# A minibinder against a UDP-glucose/GDP-mannose dehydrogenase dimerisation domain

The binder covers a stretch of target surface made up of a helix near the N-terminus, the loop and short strand that follow it, and the start of the next helix. The target is a UDP-glucose/GDP-mannose dehydrogenase dimerisation domain-containing protein from Candidatus Falkowbacteria, and the sequence used may be just one domain of it. None of the binders here has been made or assayed, so structures and effects on binding are all predictions.

Target sequence: MVGYPVDNEEYKKRAQEILDVLPSSPLNFICKSKEAELIKYASNCFLFLKVIYANIFYDLARKEGSDWQKIKTGLSADPRIGTSHLNPVHASGTDISTGRGAGGNCFIKDFAALRLYAEELGIDTLSLDFLKIAESKNIDLLKNSDKDLDLIQKIYGDI

Starting binder, 84 residues: GGMEIIIELYNSGLIWIEIYIGDEAIAIVILNEENAKEIVEKFIKKVLEVFKDFDVKIEIKEHEIDEDEKYLEIRIKIRDKGDN

Structure prediction before any mutation:
């Protein structure tokens, strides 16, 4: 019996031992399988939507001649909204006309995967259309600002 | 075979921990704590203790999301020494 590979139950037992050192809190929980994956998608896709929403209000502010930075500061001061992902431009860029949209492999790929999975599961048409429209809006933002064009082609093909 | 642990430690105090056996996620932990660095250090120490008889590789990458938000990605790959 000596030298047999460690099986999944041994890994699970040791995983529980390491998890036991983490603090207990309302935000601490352990999920398995599909729930864990869906929480990851839900979190990433919500942050994706924050970037889209910020871009809509960025454009509204520009159309009416308002100062987007003051609007962003006002939103960020509300703890129910949170400070992250309210920037129309992600990285260190300061010019909104370069790099707008929810970029990076995680955002672009995860949102596409969620939309495909939702379609496979057969969610209602309005919910699916909402996801598709948000996805299309982000593609438009990325293309018009030359952000992540290689990722767009890799994930969506020539569009 | 084997096990992988992915830890994301954010400047804000947010911690994400994902545990995989093979390709299956078996756990996700989300913490939001002021002492996040200490919690992650204690967790990694425990991983090394519990898996001291395994081959353990640790890779660390820093990520910047924007000028105000960054995180450490810590990947811990665990393999049985006899695992092929």
């Amino acid at each position: 019996m000596v030298g047999y590979p460690v099986d999944n139950e041994e890994y699970k037992k040791r995983a529980q031992e390491i998890l036991d050192v983490l603090p207990s809190s309302p935000l601490n929980f352990i999920c398995k399988s599909k729930e864990a994956e869906l929480i990851k998608y839900a979190s990433n896709c919500f942050l994706f939507l924050k970037v889209i929403y910020a871009n809509i209000f960025y454009d509204l502010a520009r159309k009416e001649g308002s100062d987007w930075q003051k609007i962003k500061t006002g939103l960020s001061a509300d703890p129910r909204i949170g400070t992250s992902h309210l920037n129309p431009v992600h990285a260190s860029g300061t010019d909104i006309s370069t790099g707008r949209g929810a970029g990076g492999n995680c955002f672009i790929k995860d949102f596409a995967a969620l939309r495909l999975y939702a379609e496979e599961l057969g969610i209602d048409t309005l919910s699916l259309d909402f996801l598709k429209i948000a996805e299309s809006k982000n593609i438009d933002l990325l293309k018009n600002s030359d952000k992540d064009l290689d990722l767009i082609q890799k994930i969506y093909g020539d569009i | 075979g084997g096990m992988e642990i992915i830890i994301e430690l954010y400047n804000s105090g947010l911690i994400w921990i994902e545990i995989y056996i093979g390709d299956e996620a078996i756990a996700i932990v989300i913490l939001n704590e002021e002492n996040a660095k200490e919690i992650v250090e204690k967790f990694i120490k425990k991983v090394l203790e519990v898996f001291k008889d395994f081959d353990v590789k640790i890779e660390i990458k820093e990520h910047e999301i924007d000028e105000d938000e960054k995180y450490l990605e810590i990947r811990i790959k665990i393999r049985d020494k006899g695992d092929n």

Each variant is built on, and compared with, the best design so far, called the working design. Target residues are always identified as such; all others belong to the binder.

## 1. Leu31Tyr and Glu33Gln

Both edits are in strand 4, where Leu31 rests against target Pro23 and Asn28, and Glu33 grazes target Pro23 and Ser25. The pair is expected to leave affinity about the same and is not kept.

Neither new residue holds a contact, and the binder shifts. Tyr20 reaches target Ser33 and Ala36, while Glu18 loses its salt bridge to target Lys40, so gains and losses may cancel.

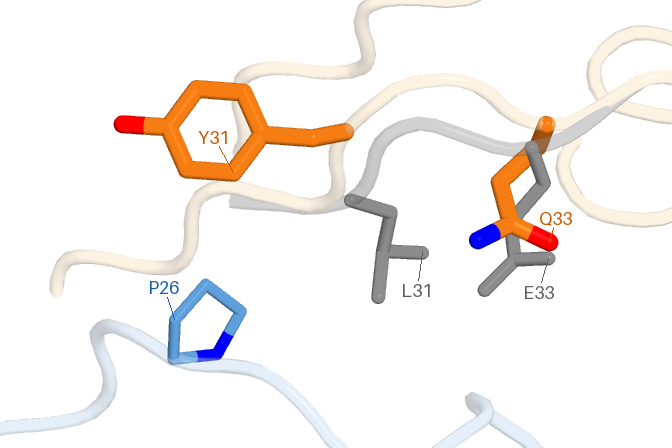
Leu31Tyr and Glu33Gln near target Pro26, with the old binder laid onto the new pose, old side chains in gray, new ones in orange and target residues in blue. Each close-up shows one of several predicted models, with close polar atoms joined by dashes; the text goes by what most predictions agree on, which may be fewer bonds.

## 2. Ile28Pro

Ile28, in the loop between strands 3 and 4, lies against target Ala36. Proline here is expected to enhance affinity, and it enters the working design.

Pro28 meets target Ile39 as the binder repositions. Tyr20 gains target Ser33 and Ala36, and the Gly22 backbone hydrogen-bonds to target Ser33. Variant 1 makes those same gains without benefit, so the advantage may come from proline itself, which restricts the backbone and offers a compact nonpolar ring.

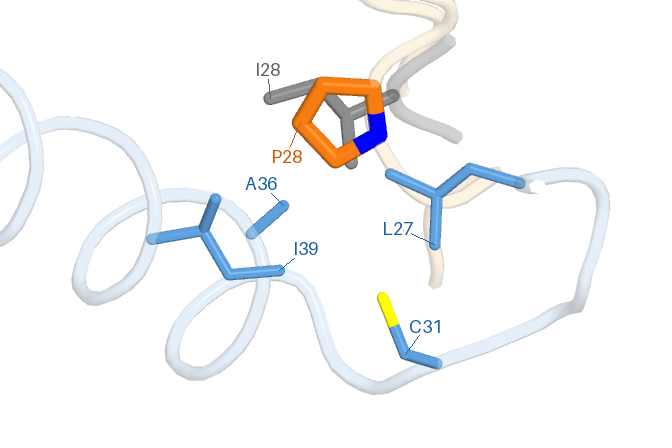
Ile28Pro with target Leu27, Cys31, Ala36 and Ile39.

## 3. Glu8Asp and Asp83Met

Glu8 in strand 1 forms a salt bridge with target Lys40, and Asp83 in the tail brushes target Pro5. No real change in affinity is expected, so the working design stands.

The shorter Asp8 still reaches the lysine, suggesting that either acid serves. Met83 finds no lasting partner.

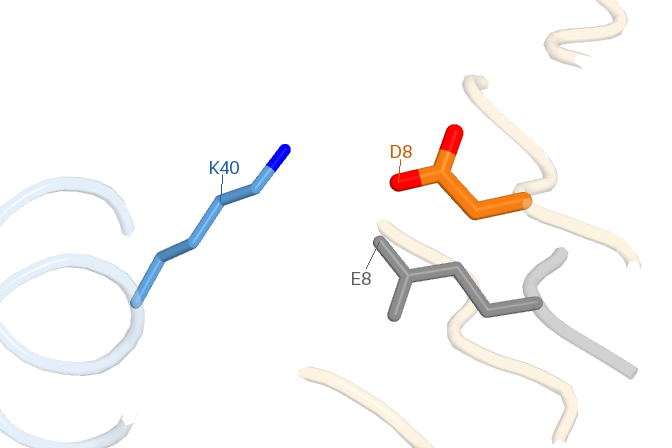
Glu8Asp with target Lys40.

## 4. Ala25Gln and Asp83Val

Ala25 in strand 3 pairs backbone to backbone with target Cys31, while Asp83 has only its light touch on target Pro5. These edits are expected to reduce affinity and are dropped.

Gln25 keeps the pairing and adds contact with target Cys31 and Ala36, but Gly22 and Asp23 lose their hydrogen bonds to target Ser33. The longer side chain may wedge the neighboring turn away, although a contribution from Val83, which makes no stable contact, cannot be excluded.

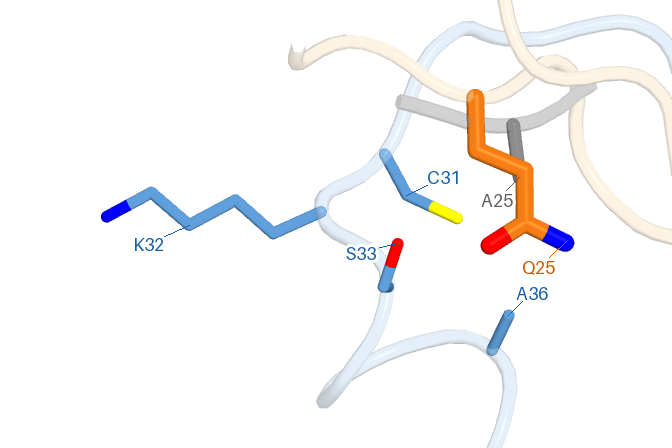
Ala25Gln with target Cys31, Lys32, Ser33 and Ala36.

## 5. Ile26Thr and Ile39Lys

Ile26 in strand 3 contacts target Leu19, and Ile39 in helix 1 contacts target Pro23. Predicted affinity hardly moves, and neither edit is adopted.

Thr26 sits against target Leu27 instead, and Lys39 skims target Leu22 and Pro23. Threonine shares isoleucine's branched, strand-friendly shape, which may explain why it is tolerated.

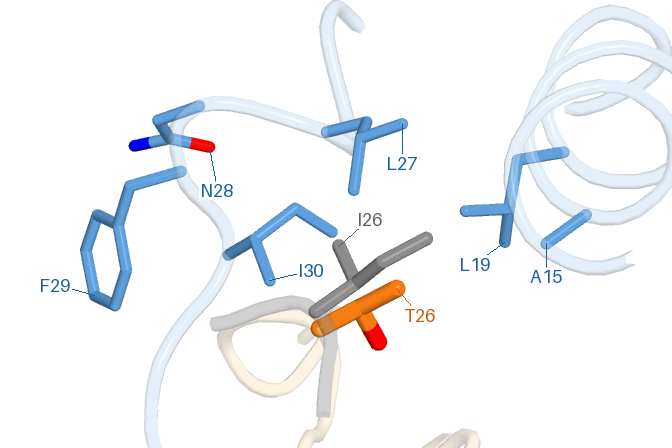
Ile26Thr with target Ala15, Leu19, Leu27, Asn28, Phe29 and Ile30.

## 6. Glu64Tyr and Glu67Asp

Neither of these loop glutamates has a persistent target contact. Replacing them is expected to enhance affinity, and both edits are carried forward.

Tyr64 just reaches target Gly93, and Asp67 lies against target His90. The loop may gain a foothold at the edge of the site, but the contacts are modest and neither edit can be credited alone.

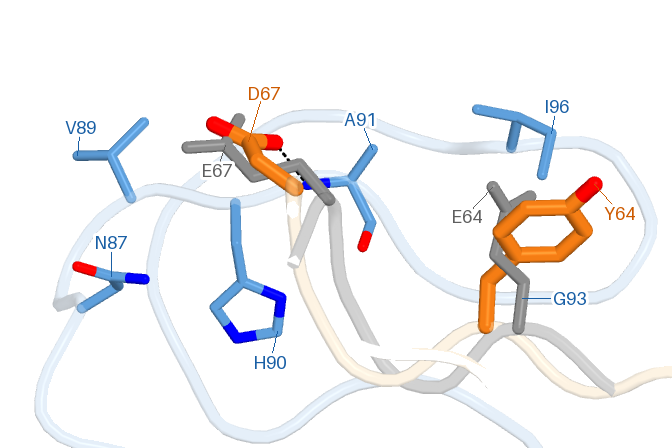
Glu64Tyr and Glu67Asp with target Asn87, Val89, His90, Ala91, Gly93 and Ile96.

## 7. Tyr71Asp and Asp80Glu

Tyr71 in strand 6 grazes target Cys106. Asp80 in the tail rests on target Val6 and hydrogen-bonds to its backbone, while its own backbone bonds to target Tyr11. This variant is expected to enhance affinity and becomes the working design.

Asp71 has no regular partner. Glu80 keeps the Val6 interactions, gives up the Tyr11 bond and adds target Pro5. Elsewhere, Tyr10 gains a hydrogen bond to target Lys40 and Val29 meets target Leu19. The longer acid may fit the target's N-terminal loop better, though the two edits are not separated.

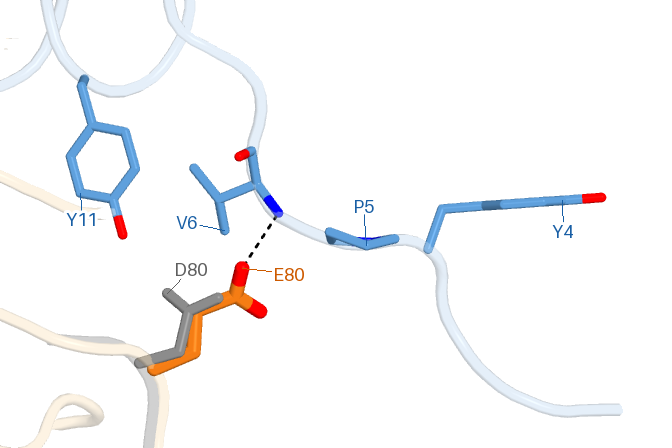
Asp80Glu with target Tyr4, Pro5, Val6 and Tyr11.

## 8. Leu31Met and Glu80Pro

Leu31 now contacts target Leu22, Pro23 and Ser25, and Glu80 holds target Pro5 and Val6. The expected effect is reduced affinity, so the pair is set aside.

Met31 retains target Leu22 and Pro23, but Pro80 only brushes target Tyr11. Proline's side chain cannot hydrogen-bond to the target backbone, which is a plausible cause, although methionine may share in the loss.

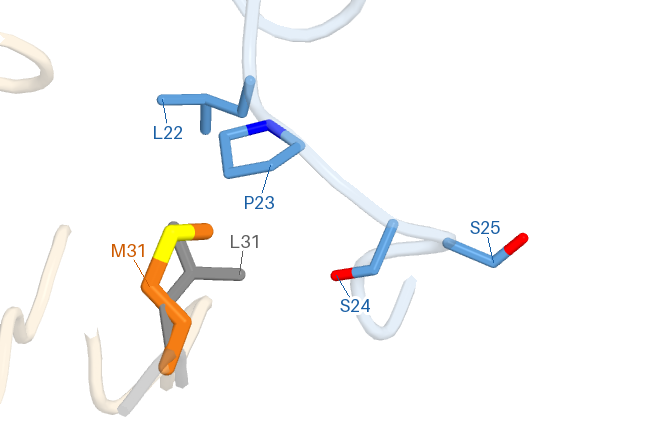
Leu31Met with target Leu22, Pro23, Ser24 and Ser25.

## 9. Val50Ile

Val50 in helix 1 lies against target Arg14 and Ile18, and its backbone hydrogen-bonds to that arginine. With isoleucine, affinity is expected to hold steady, and valine stays.

Ile50 preserves these interactions and also reaches target Glu17. The extra carbon seems to fit but probably adds little beside a charged residue.

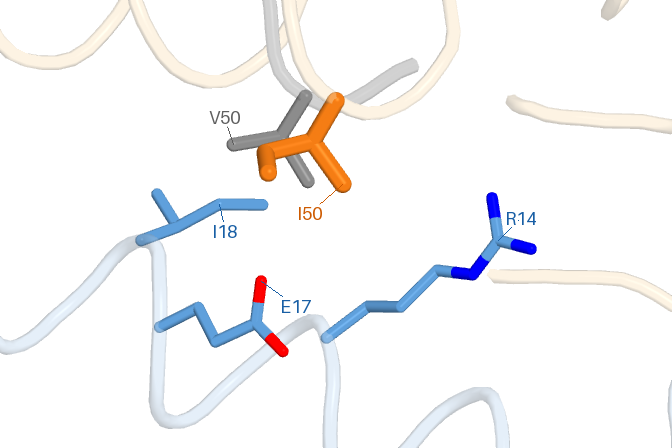
Val50Ile with target Arg14, Glu17 and Ile18.

## 10. Ala27Tyr

Ala27 in strand 3 pairs through its backbone with target Phe29. Tyrosine is expected to reduce affinity sharply and is rejected.

The pairing survives, and the ring presses against target Ala36 and Ile39. However, Trp16 loses target Ile39, Tyr20 loses target Glu37, and Val29 loses target Leu19. The bulky ring probably props the binder's sheet away from the target helix.

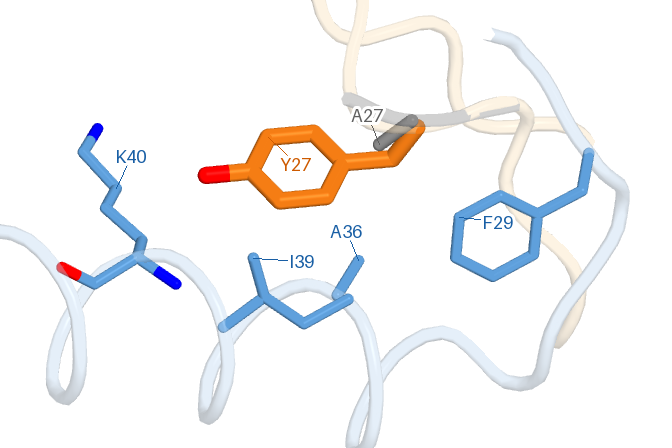
Ala27Tyr with target Phe29, Ala36, Ile39 and Lys40.

## 11. Arg79Lys

Arg79 in strand 6 has no consistent contact with the target. The swap is predicted to be neutral for affinity and is not retained.

Lys79 keeps the positive charge and only grazes target Tyr11, as suits a peripheral position.

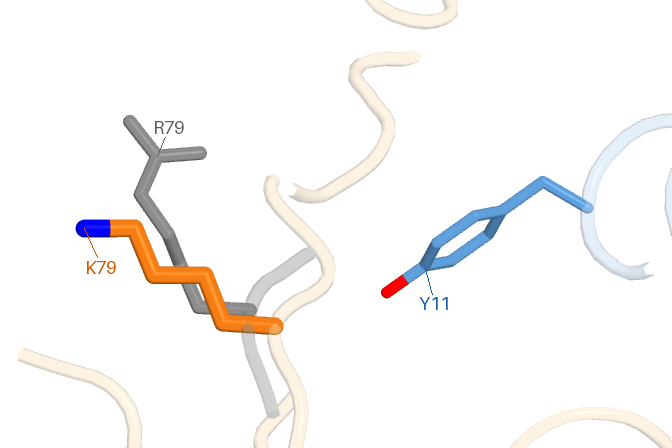
Arg79Lys with target Tyr11.

## 12. Ala25Phe and Ile26Val

Ala25 pairs with the backbone of target Cys31, and Ile26 contacts target Leu19 and Asn28. Together the edits are expected to reduce affinity greatly, and both are discarded.

Phe25 keeps the pairing and meets target Cys31, Lys32 and Ala36, while Val26 makes only glancing contacts. Gly22 loses its bond to target Ser33, as in variant 4, and Tyr10 loses target Lys40. Crowding at position 25 would explain both variants, though neither isolates it.

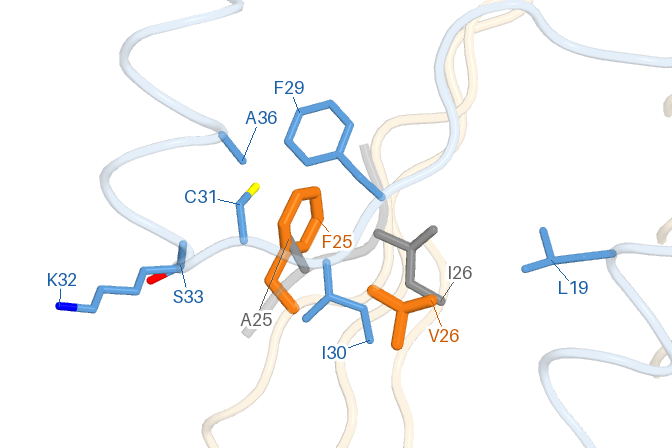
Ala25Phe and Ile26Val with target Leu19, Phe29, Ile30, Cys31, Lys32, Ser33 and Ala36.

## 13. Glu18Lys and Ile30Asp

Glu18 in strand 2 lightly touches target Ala36 and Lys40, and Ile30 in strand 4 skims target Ser25 and Pro26. A large reduction in affinity is expected, so the working design is unchanged.

Lys18 brings a positive charge close to target Lys40, and Asp30 has no stable contact. Tyr10 loses its bond to that lysine, and Trp16 loses target Ile39 and Ser43. Repulsion is a likely cause, though aspartate, a poor strand former, may also matter.

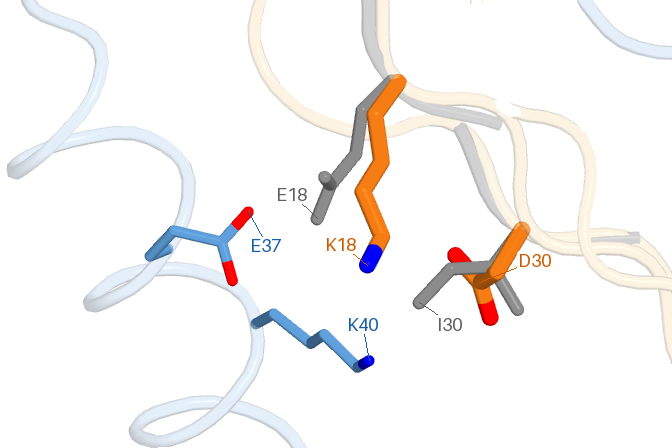
Glu18Lys and Ile30Asp with target Glu37 and Lys40, the old binder laid onto the new pose.

## 14. Ala27Pro and Glu69Gly

Ala27 provides the backbone pairing with target Phe29, and Glu69, in a loop, brushes target Phe107. This combination is expected to reduce affinity and goes no further.

Pro27 touches target Phe29 and Cys31 but no longer makes the pairing, and Gly69 contacts nothing reliably. Trp16 again loses target Ile39. Proline lacks a backbone NH and probably disrupts the strand edge, though glycine may also loosen its loop.

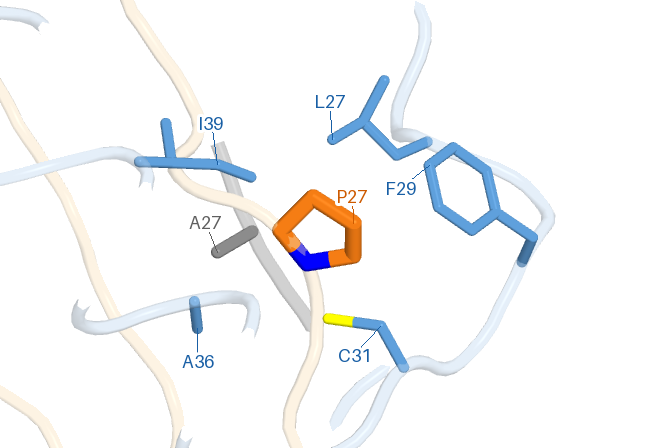
Ala27Pro with target Leu27, Phe29, Cys31, Ala36 and Ile39.

## 15. Glu8Gln and Val29Ala

Glu8 makes its salt bridge with target Lys40, and Val29 in strand 4 lies against target Leu19. The variant is expected to reduce affinity substantially and is not kept.

Neutral Gln8 loses the bridge, and Ala29 scarcely reaches target Leu19 and Leu22. Glu18 takes up a salt bridge with the lysine, but the Tyr10 bond to it disappears. Lost charge, lost nonpolar bulk or both could be responsible.

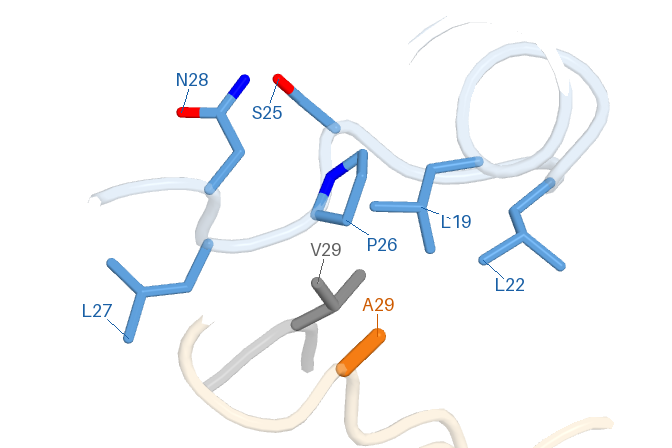
Val29Ala with target Leu19, Leu22, Ser25, Pro26, Leu27 and Asn28.

## 16. Glu18Asp and Glu80His

Glu18 sits at the fringe of target Ala36 and Lys40, while Glu80 contacts target Pro5 and Val6 and bonds to the Val6 backbone. Expected affinity is much the same, and both glutamates remain.

Asp18 still grazes the lysine, although the Tyr10 bond to it is lost. His80 rests against target Gly3 and Val6 and hydrogen-bonds to the backbone of target Tyr4. Position 80 thus appears to accept different polar side chains that can bond to this loop.

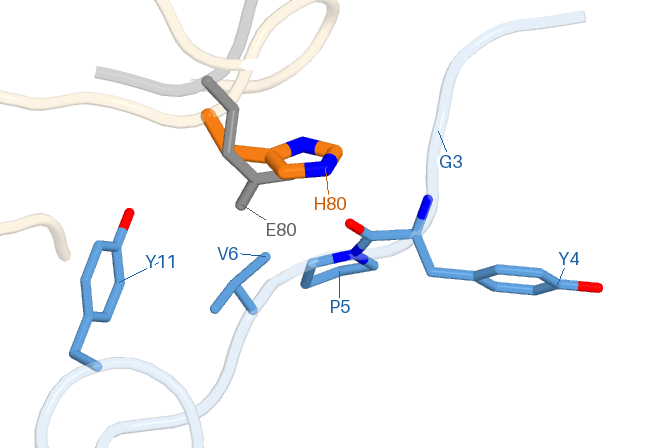
Glu80His with target Gly3, Tyr4, Pro5, Val6 and Tyr11.

## 17. Glu18Gln

Glu18, with its light contacts to target Ala36 and Lys40, is edited alone. Glutamine is expected to make little difference to affinity and is not adopted.

Gln18 lies against target Ala36 and hydrogen-bonds to its backbone. A negative charge seems dispensable here, perhaps because Glu8 already pairs with the lysine.

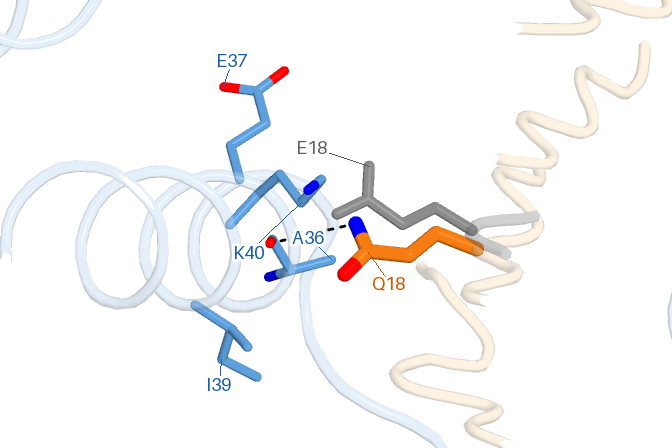
Glu18Gln with target Ala36, Glu37, Ile39 and Lys40.

## The final design

The best design overall is variant 7, which carries Ile28Pro, Glu64Tyr, Glu67Asp, Tyr71Asp and Asp80Glu. It is expected to have much higher affinity than the starting binder, and its interface is predicted with confidence.

Final sequence: GGMEIIIELYNSGLIWIEIYIGDEAIAPVILNEENAKEIVEKFIKKVLEVFKDFDVKIEIKEHYIDDDEKDLEIRIKIREKGDN

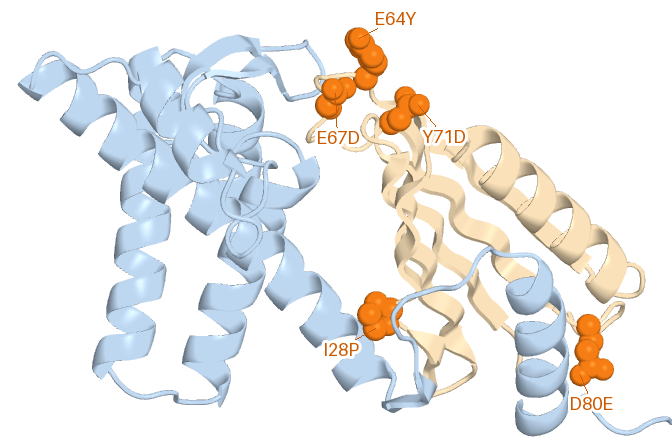
The whole final complex, with the target in pale blue, the binder in pale orange and side chains that differ from the start as orange spheres.

## What this target wants

The predictions favor an intact strand edge, with the backbones of Ala25 and Ala27 paired to target Cys31 and Phe29, and the preceding turn bonded to target Ser33. They favor small side chains at 25 and 27, where larger ones add local contacts but displace others. Proline is favored at 28 and disfavored in the variants that place it at 27 or 80.

Nonpolar side chains carry much of the modelled interface. Met3, Ile17, Ile19, Ile21, Val29, Phe43, Val47, Val50, Phe51 and Phe54 cover the target surface from Tyr11 to Leu22, while Trp16 and Tyr20 lie against the next target helix. Most of these are never varied, so their importance is inferred from contacts.

Near target Lys40, the predictions favor an acid at 8 and an acidic or neutral polar residue at 18, and they caution against a positive charge. At 80 they favor a polar side chain that can hydrogen-bond to the target's N-terminal backbone. The peripheral edits at 64, 67 and 71 belong to favored pairs, but their individual value is unresolved.